The target is a response regulator from Caballeronia, or possibly one domain of it. Its binding site combines an exposed strand with neighboring helices and loops, forming a largely hydrophobic surface with charged residues around the rim.

Target sequence: MVTEQWNWTQRPLKHLARVLIVDDYRGAAVATAECLSLEGIHTRVAGGCAEALEIVRHWVPDVILLDLMMPQRDGFDTARAIRESAAASGAFICAYTAKHDGFITRSPDSALFDGYFRKGASPERLVAFLRHLSFSDSKAVEAH

Starting design, a 78-residue minibinder: MLKKITWEEAKEFFRRAYILLRALGVTEPDEEDVDMVTINAVLMARRNGYEVTEKDIERLYKEADELMEKVDKELAAQ

The predicted pose of the binder on its target:
Amino acid sequence: MVTEQWNWTQRPLKHLARVLIVDDYRGAAVATAECLSLEGIHTRVAGGCAEALEIVRHWVPDVILLDLMMPQRDGFDTARAIRESAAASGAFICAYTAKHDGFITRSPDSALFDGYFRKGASPERLVAFLRHLSFSDSKAVEAH
Amino acid sequence: MLKKITWEEAKEFFRRAYILLRALGVTEPDEEDVDMVTINAVLMARRNGYEVTEKDIERLYKEADELMEKVDKELAAQ
């Protein structure tokens, strides 16, 4: 009953995963992208909403790591725009932020996000998280 | 037209989020891990069309240790 409600890719992350990091702190984002690329994850960085939307027009990510603490609170606007796009509306949008005092869950737009990962955790933990996004779908496949 | 989440459904989303945390190698979760599990459970529920209130969230935080222990026992029995 719940399999059609998951907005996960069916591609193994290791083979075909495309990850977009949206973060105005580009130095750290580029370093994170470099770590993911060493694991075979095709990764791009956008510094804000406009750049992210331009990238997804011709490069459809499987996962978007979206920082919500960007100036002007651009993260929620970016998530909304991605959900409204034809190509990228199905991406796994992960709230990727250091802030965790309940502001994510109190937002009326929290339903735009599929998951949360705390910014600042180790790159190894982030890679493990990304690899396991498809693991939860194996149970749904068996229910066929 | 969101449907109000039942406590049993909220526990199921929490369980799914905690299994993911265990897959990341965390065996003794701290407060930030409880946050990660709880936030992901709420987000999963809302994406699936459930209304999750602040009372539901407060209850998840209050009962988090018991819920995690139950999952740990289930995983150890496999």

The binder's first helix sets Leu20, Ala23 and Leu24 against the target helix carrying Ala128, Phe129 and His132. Its second helix lays Met36, Ile39, Asn40 and Leu43 along the target's strand around Tyr116 and the adjacent Ile104 and Thr105. Binder Glu32, Asp33 and Arg47 form salt bridges with target Arg118, Arg125 and Asp114, respectively.

All structures and binding effects here are computed, so experiments might show something different. Each variant is made from, and compared with, the best design so far, called the baseline.

Problem: Would the binder bind better or worse after N48R?

Solution: Better, by prediction. Asn48, on the binder's second helix, has no lasting contact with the target, whereas arginine lies against target Trp6. Its length and flat, charged tip probably suit the aromatic ring. N48R joins the baseline.

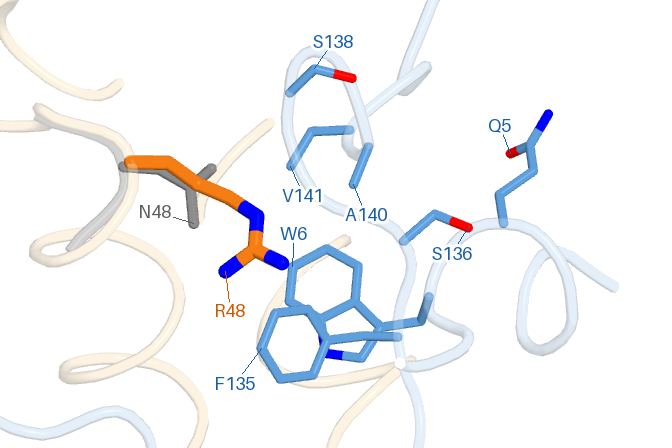
N48R near target Gln5 and Trp6, with the old side chain in gray, the new one in orange and target residues in blue. Throughout, dashed lines are the polar contacts of just the one model drawn; the text follows the consensus of the predictions, so the two can differ.

Problem: Is the interaction with the target likely to be reinforced by R47I?

Solution: No, likely undermined. Binder Arg47 pairs with target Asp114, although it also sits near the target's positive Arg83. Isoleucine makes only a backbone hydrogen bond to target Gln10, and binder Leu43 and Arg46 lose their packing against target Tyr116 and Ala111. A greasy side chain may fit this charged rim poorly. Arg47 stays.

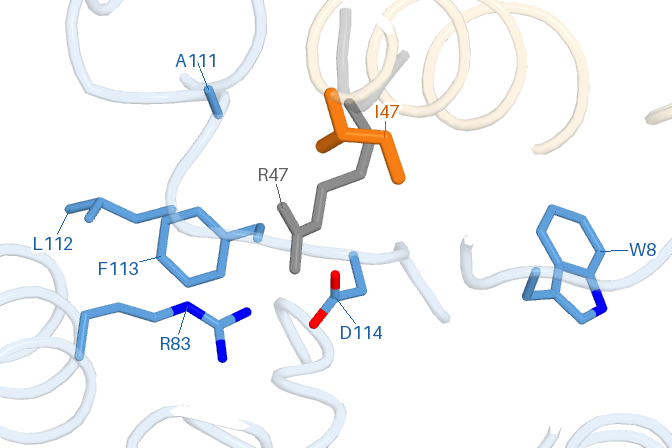
R47I beside target Arg83, Phe113 and Asp114.

Problem: Would M36P leave the binder binding the target any differently from the baseline?

Solution: Yes, it is predicted to bind more weakly. Binder Met36 spans target Tyr116, Phe117 and Phe129, while proline reaches only Tyr116. The salt bridges of binder Glu32 and Asp33 also disappear. Proline is short and lacks a backbone hydrogen-bond donor, so it may both underfill the site and distort the second helix. The swap is dropped.

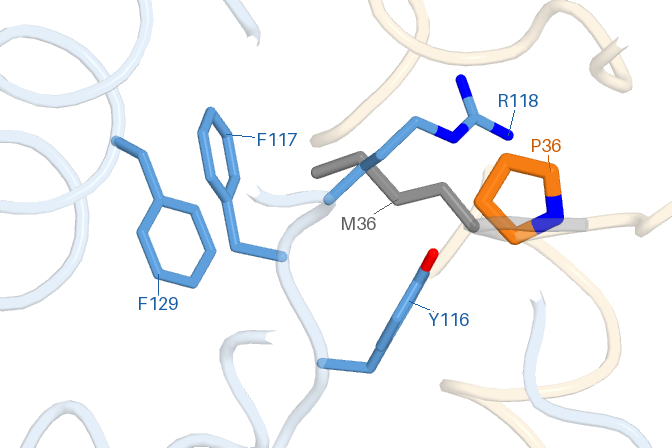
M36P among target Tyr116, Phe117, Arg118 and Phe129.

Problem: Does the R47N variant bind more tightly or more loosely than the baseline?

Solution: Neither; it is expected to bind about as well. Asparagine trades the salt bridge with target Asp114 for a hydrogen bond to the backbone of target Phe113. Binder Leu43 and Arg46 lose the same packing as with R47I, so those losses alone cannot explain that result. Another polar contact can apparently stand in for the salt bridge. The baseline keeps Arg47.

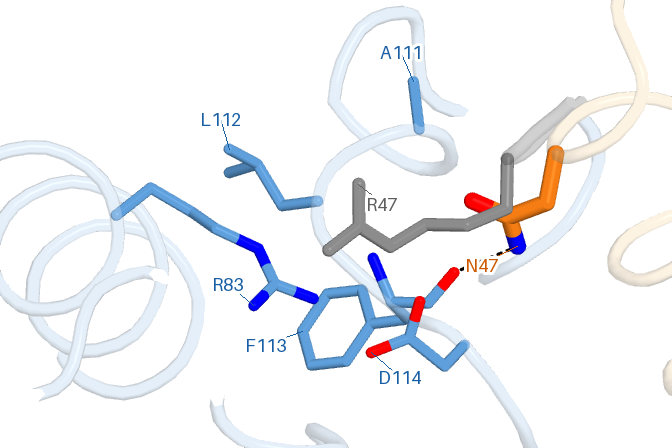
R47N with target Arg83, Phe113 and Asp114.

Problem: True or false: relative to the baseline, D33T would favor binding.

Solution: False; it is predicted to disfavor binding. Asp33, early in the binder's second helix, forms a salt bridge with target Arg125. Neutral threonine finds no stable partner, and new packing between binder Val26 and that arginine seems too little to replace the charge pair. Asp33 remains.

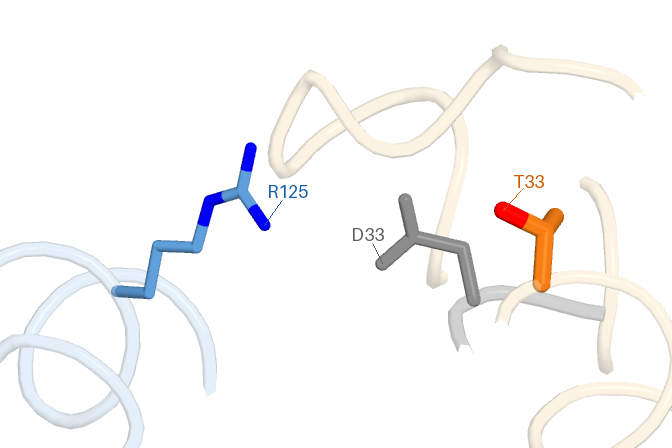
D33T next to target Arg125.

Problem: Would the binder bind better or worse after R15L?

Solution: Neither, predicted binding is similar. At this position on the binder's first helix, neither arginine nor leucine steadily engages the target. Binder Asp35 picks up packing against target His100, with no evident benefit. The baseline is unchanged.

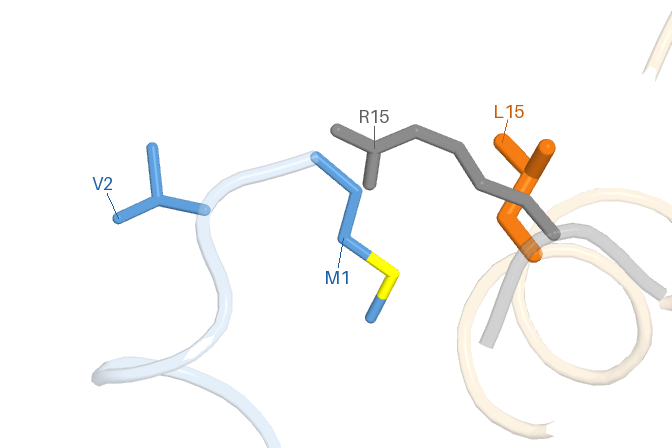
R15L with target Met1 and Val2.

Problem: Is the interaction likely to be reinforced by R15I?

Solution: No, likely left as is. Isoleucine also makes no lasting contact, although neighboring binder Arg16 gains a hydrogen bond to the backbone of target Trp6. A hydrophobic side chain presumably adds little without a surface to cover. Arg15 stays.

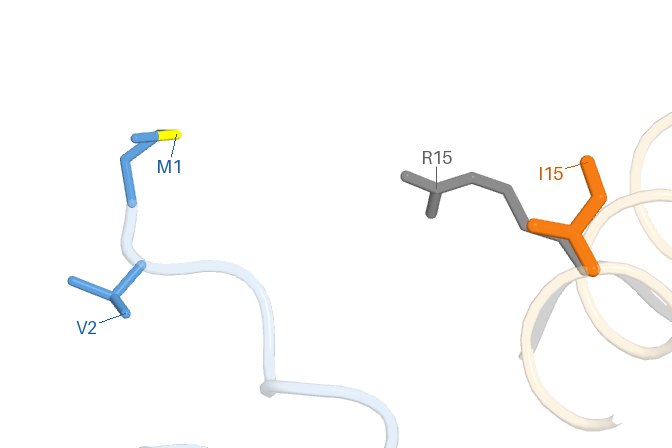
R15I with target Met1 and Val2.

Problem: Would M36I leave the binder binding any differently from the baseline?

Solution: Yes, more weakly in the model. Isoleucine keeps methionine's contact with target Tyr116 but loses Phe117 and Phe129, and no other contacts change. Both side chains are hydrophobic, but isoleucine is shorter and branches near the backbone, which suggests that reach matters here. The swap is set aside.

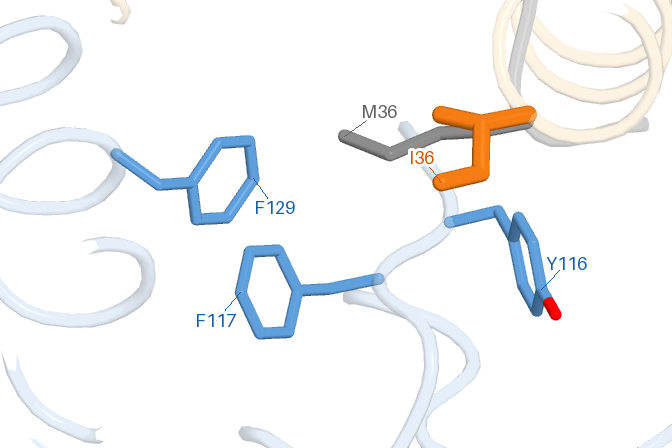
M36I facing target Tyr116, Phe117 and Phe129.

Problem: Does the E54Q variant hold the target more tightly or more loosely than the baseline?

Solution: Neither; its computed binding is about the same. Glu54, on the binder's third helix, only grazes target Arg106. Glutamine rests against that arginine and hydrogen-bonds to the backbone of target Thr105. These gains may simply offset the loss of a negative charge near a positive one. Glu54 is retained.

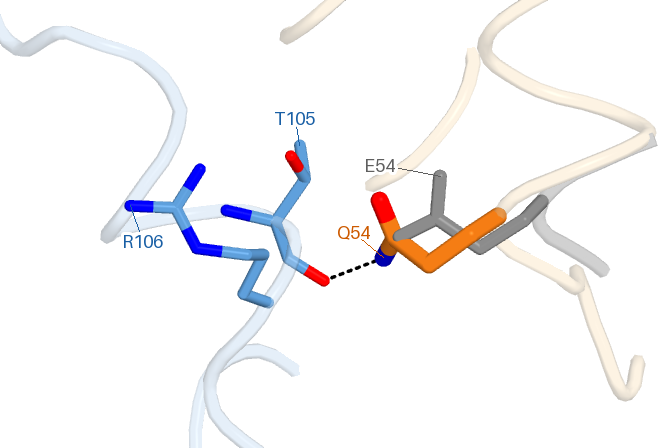
E54Q beside target Thr105 and Arg106.

Problem: True or false: R47Y would favor binding over the baseline.

Solution: False; it is predicted to disfavor binding greatly. Tyrosine gives up the salt bridge with target Asp114 and leans on target Thr9 instead. Binder Leu43 and Arg46 again lose packing, as they do in the tolerated R47N. The bulky ring may be unable to make a polar contact on this rim, though the contacts do not fully explain so large a drop. Arg47 stays.

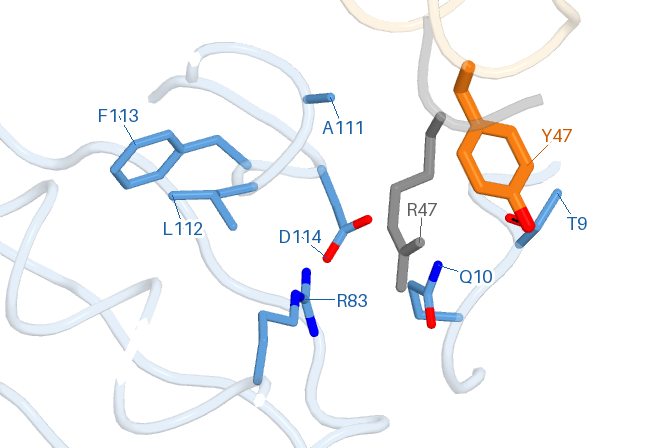
R47Y near target Thr9, Arg83 and Asp114.

Problem: Would the binder bind better or worse after L20V and L43E together?

Solution: Far worse, the prediction says. In the baseline, binder Leu20 brushes target His132, while Leu43 nestles among target Ile104, Ser110, Phe113, Gly115 and Tyr116. The variant cannot be placed reliably on the target, so its contacts are unknown. Burying glutamate's charge in a mostly nonpolar pocket is a plausible cause, but the two swaps are not separated. Neither is kept.

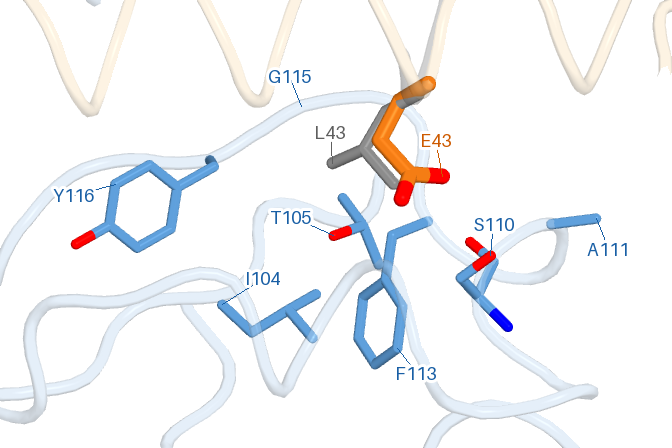
L43E among target Ile104, Ser110, Phe113, Gly115 and Tyr116.

Problem: Is the interaction likely to be reinforced by L24M?

Solution: Yes, it is predicted to be reinforced. Leu24, on the binder's first helix, touches target Arg125, Ala128 and Phe129. Methionine keeps Ala128 and Phe129, and adjacent binder Ala23 gains a backbone hydrogen bond to target His132. The flexible, unbranched chain may let the two helices settle together more comfortably. L24M enters the baseline alongside N48R.

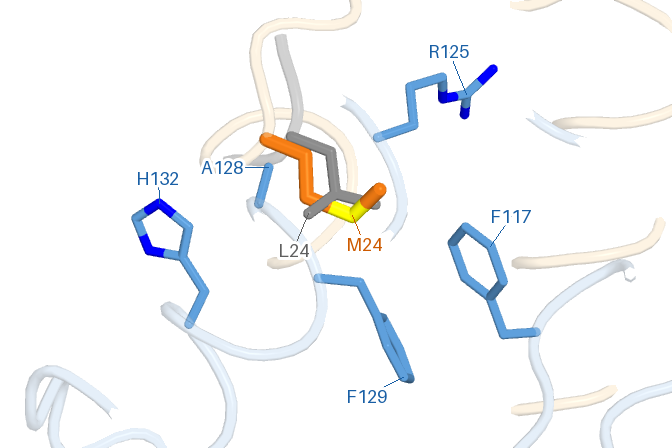
L24M against target Arg125, Ala128, Phe129 and His132.

Problem: Would I57K leave the binder binding any differently from the baseline?

Solution: No, essentially no differently, as modelled. Ile57, on the binder's third helix, just skims target Thr105. Lysine packs against and hydrogen-bonds to that threonine, and binder Arg46 gains packing there too. However, the new positive charge lies near target Arg106, and repulsion may cancel the benefit. Ile57 remains.

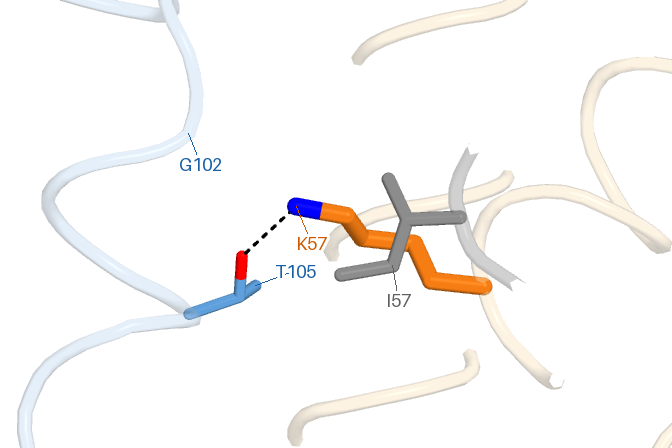
I57K near target Gly102 and Thr105.

Problem: Does the variant with D33E and N40W bind more tightly or more loosely than the baseline?

Solution: More loosely, by prediction. Binder Glu33 preserves the salt bridge with target Arg125. Trp40, like asparagine, touches target Tyr116 and hydrogen-bonds to its backbone, and it also reaches target Phe129. Meanwhile, binder Met36 loses Phe129 and binder Leu43 loses Tyr116. The large ring may crowd its neighbors, although D33E could share the blame. Both swaps are dropped.

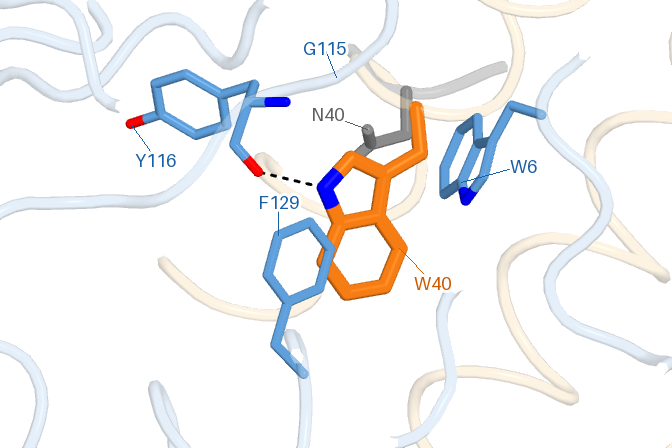
N40W with target Trp6, Gly115, Tyr116 and Phe129.

Problem: True or false: relative to the baseline, L21H would favor binding.

Solution: False; it is expected to disfavor binding. Leucine and histidine alike make only glancing contact with target Arg125, but after the swap binder Leu20 and Met36 both lose target Phe129. The effect therefore looks indirect, with Leu21 perhaps holding the binder's first two helices in position. It stays.

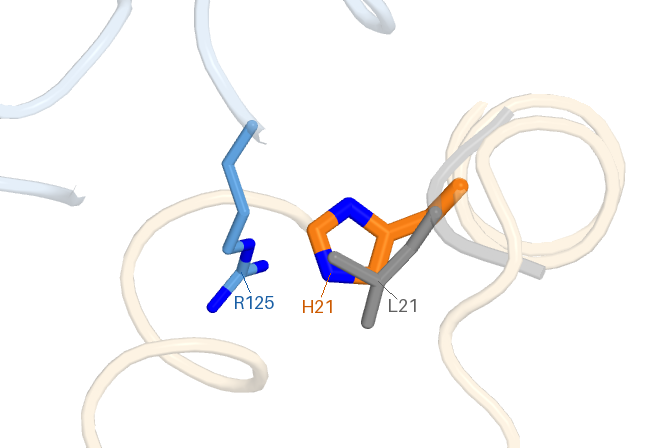
L21H near target Arg125.

Problem: Would the binder bind better or worse after I39W?

Solution: Worse, according to the model. Ile39, midway along the binder's second helix, fits against target His100, Thr105 and Tyr116. Tryptophan keeps His100 and Tyr116 but exchanges Thr105 for Ile104. That exchange does not clearly explain the loss; the space may simply suit a compact side chain. The baseline keeps Ile39.

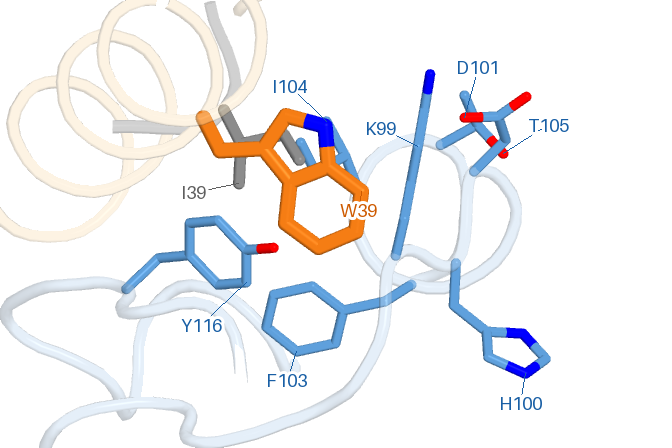
I39W among target His100, Ile104, Thr105 and Tyr116.

Problem: Is the interaction likely to be reinforced by L43S?

Solution: No, it is predicted to be severely undermined. Binder Leu43 fills the pocket lined by target Ile104, Ser110, Gly115 and Tyr116. Small, polar serine loses these contacts and scarcely reaches target Phe113, while binder Met36 comes away from target Phe129. This lone swap points to Leu43 as a hydrophobic anchor, consistent with the variant containing L43E. Leucine is retained.

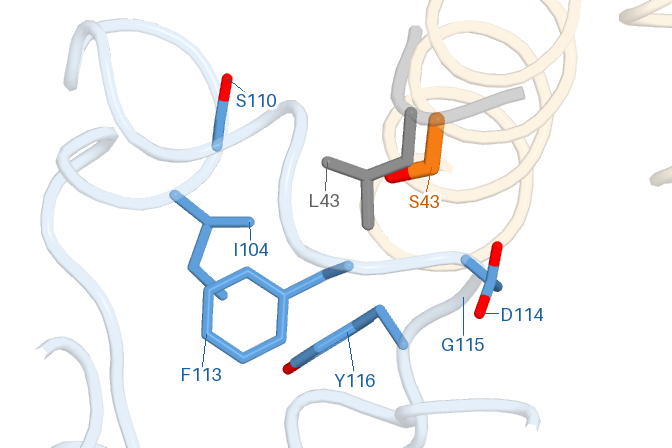
L43S among target Ile104, Ser110, Phe113, Gly115 and Tyr116.

Problem: Would R16K and M36F together leave the binder binding any differently from the baseline?

Solution: Yes, more strongly, as computed. Binder position 16 stays peripheral, with arginine grazing target Trp8 and lysine grazing target Trp6. Where binder Met36 spreads over target Tyr116, Phe117 and Phe129, phenylalanine concentrates on Phe129, and binder Val26 gains contact with target Arg125. Packing between aromatic rings would fit the results for proline and isoleucine, which both miss Phe129, but neither swap is tested alone. Both join the baseline.

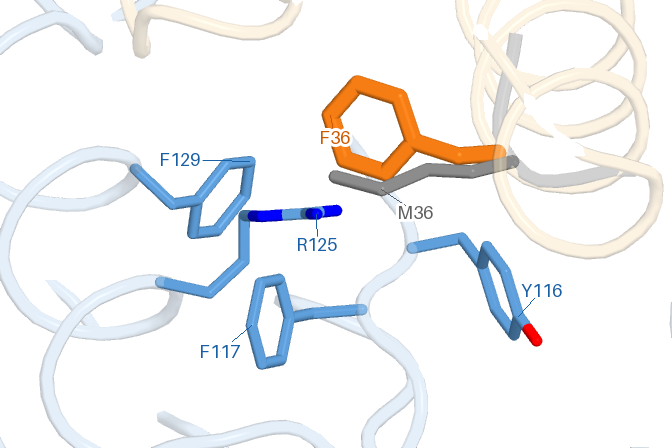
M36F with target Tyr116, Phe117, Arg125 and Phe129.

Problem: Does the variant with R46Q and Q78Y bind more tightly or more loosely than the baseline?

Solution: More loosely, in the prediction. Glutamine keeps binder Arg46's hydrogen bonds to target Ser110 and the Thr105 backbone, but loses its packing against target Ala111. Binder Ile39 shifts from target Thr105 to His100, and binder Glu54 gains a salt bridge with target Arg106. Position 78, at the binder's tail, has no steady contact either way. R46Q is thus the likelier cause, though it is not isolated. Neither swap is kept.

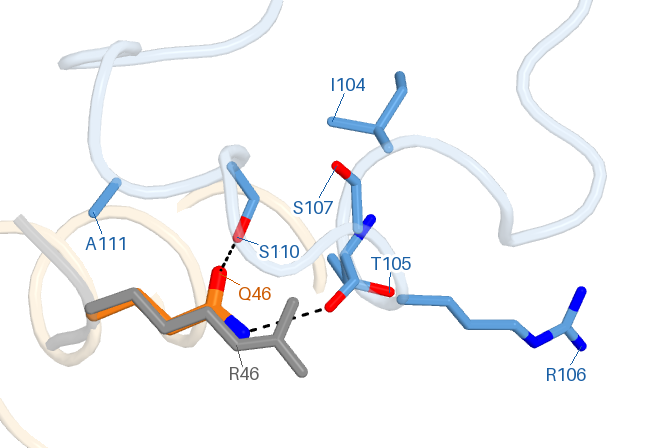
R46Q beside target Thr105, Ser110 and Ala111.

The best design overall carries R16K, L24M, M36F and N48R. It is predicted to bind far better than the starting design, and its interface is modelled with confidence.

Final sequence: MLKKITWEEAKEFFRKAYILLRAMGVTEPDEEDVDFVTINAVLMARRRGYEVTEKDIERLYKEADELMEKVDKELAAQ

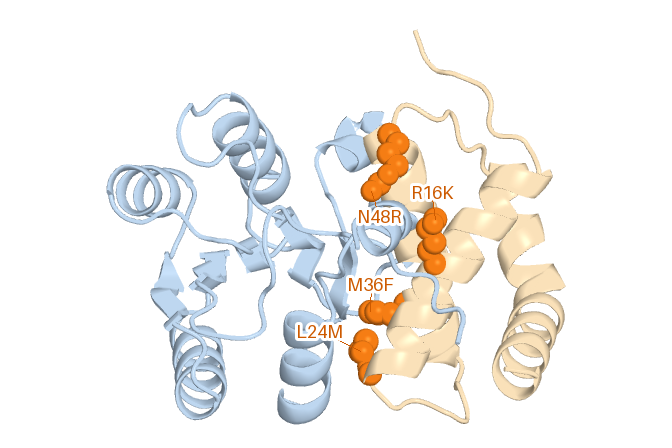
The whole final complex, with the target in pale blue, the binder in pale orange and side chains that differ from the start as orange spheres.

Against this target, the predictions favor a well-fitted hydrophobic core on the binder's second helix. That means leucine at 43 in the pocket beside target Ile104 and Gly115, compact isoleucine at 39, and a side chain at 36 long enough to reach target Phe129, with phenylalanine doing best when paired with R16K. Binder Asn40 adds a hydrogen bond to the target's strand. On the first helix, they favor methionine at 24, with Leu20 also covering target Phe129 and Leu21 apparently providing support.

Around the rim, they favor an acidic residue at binder position 33 for target Arg125, arginine at 48 for target Trp6, probably arginine at 46, and arginine or asparagine at 47. Binder positions 15, 54 and 57 tolerate the swaps tried without benefiting. The choices to avoid are a small polar or probably a charged residue at 43, proline or isoleucine at 36, isoleucine or tyrosine at 47, histidine at 21, loss of the charge at 33, and tryptophan at 39 or possibly 40.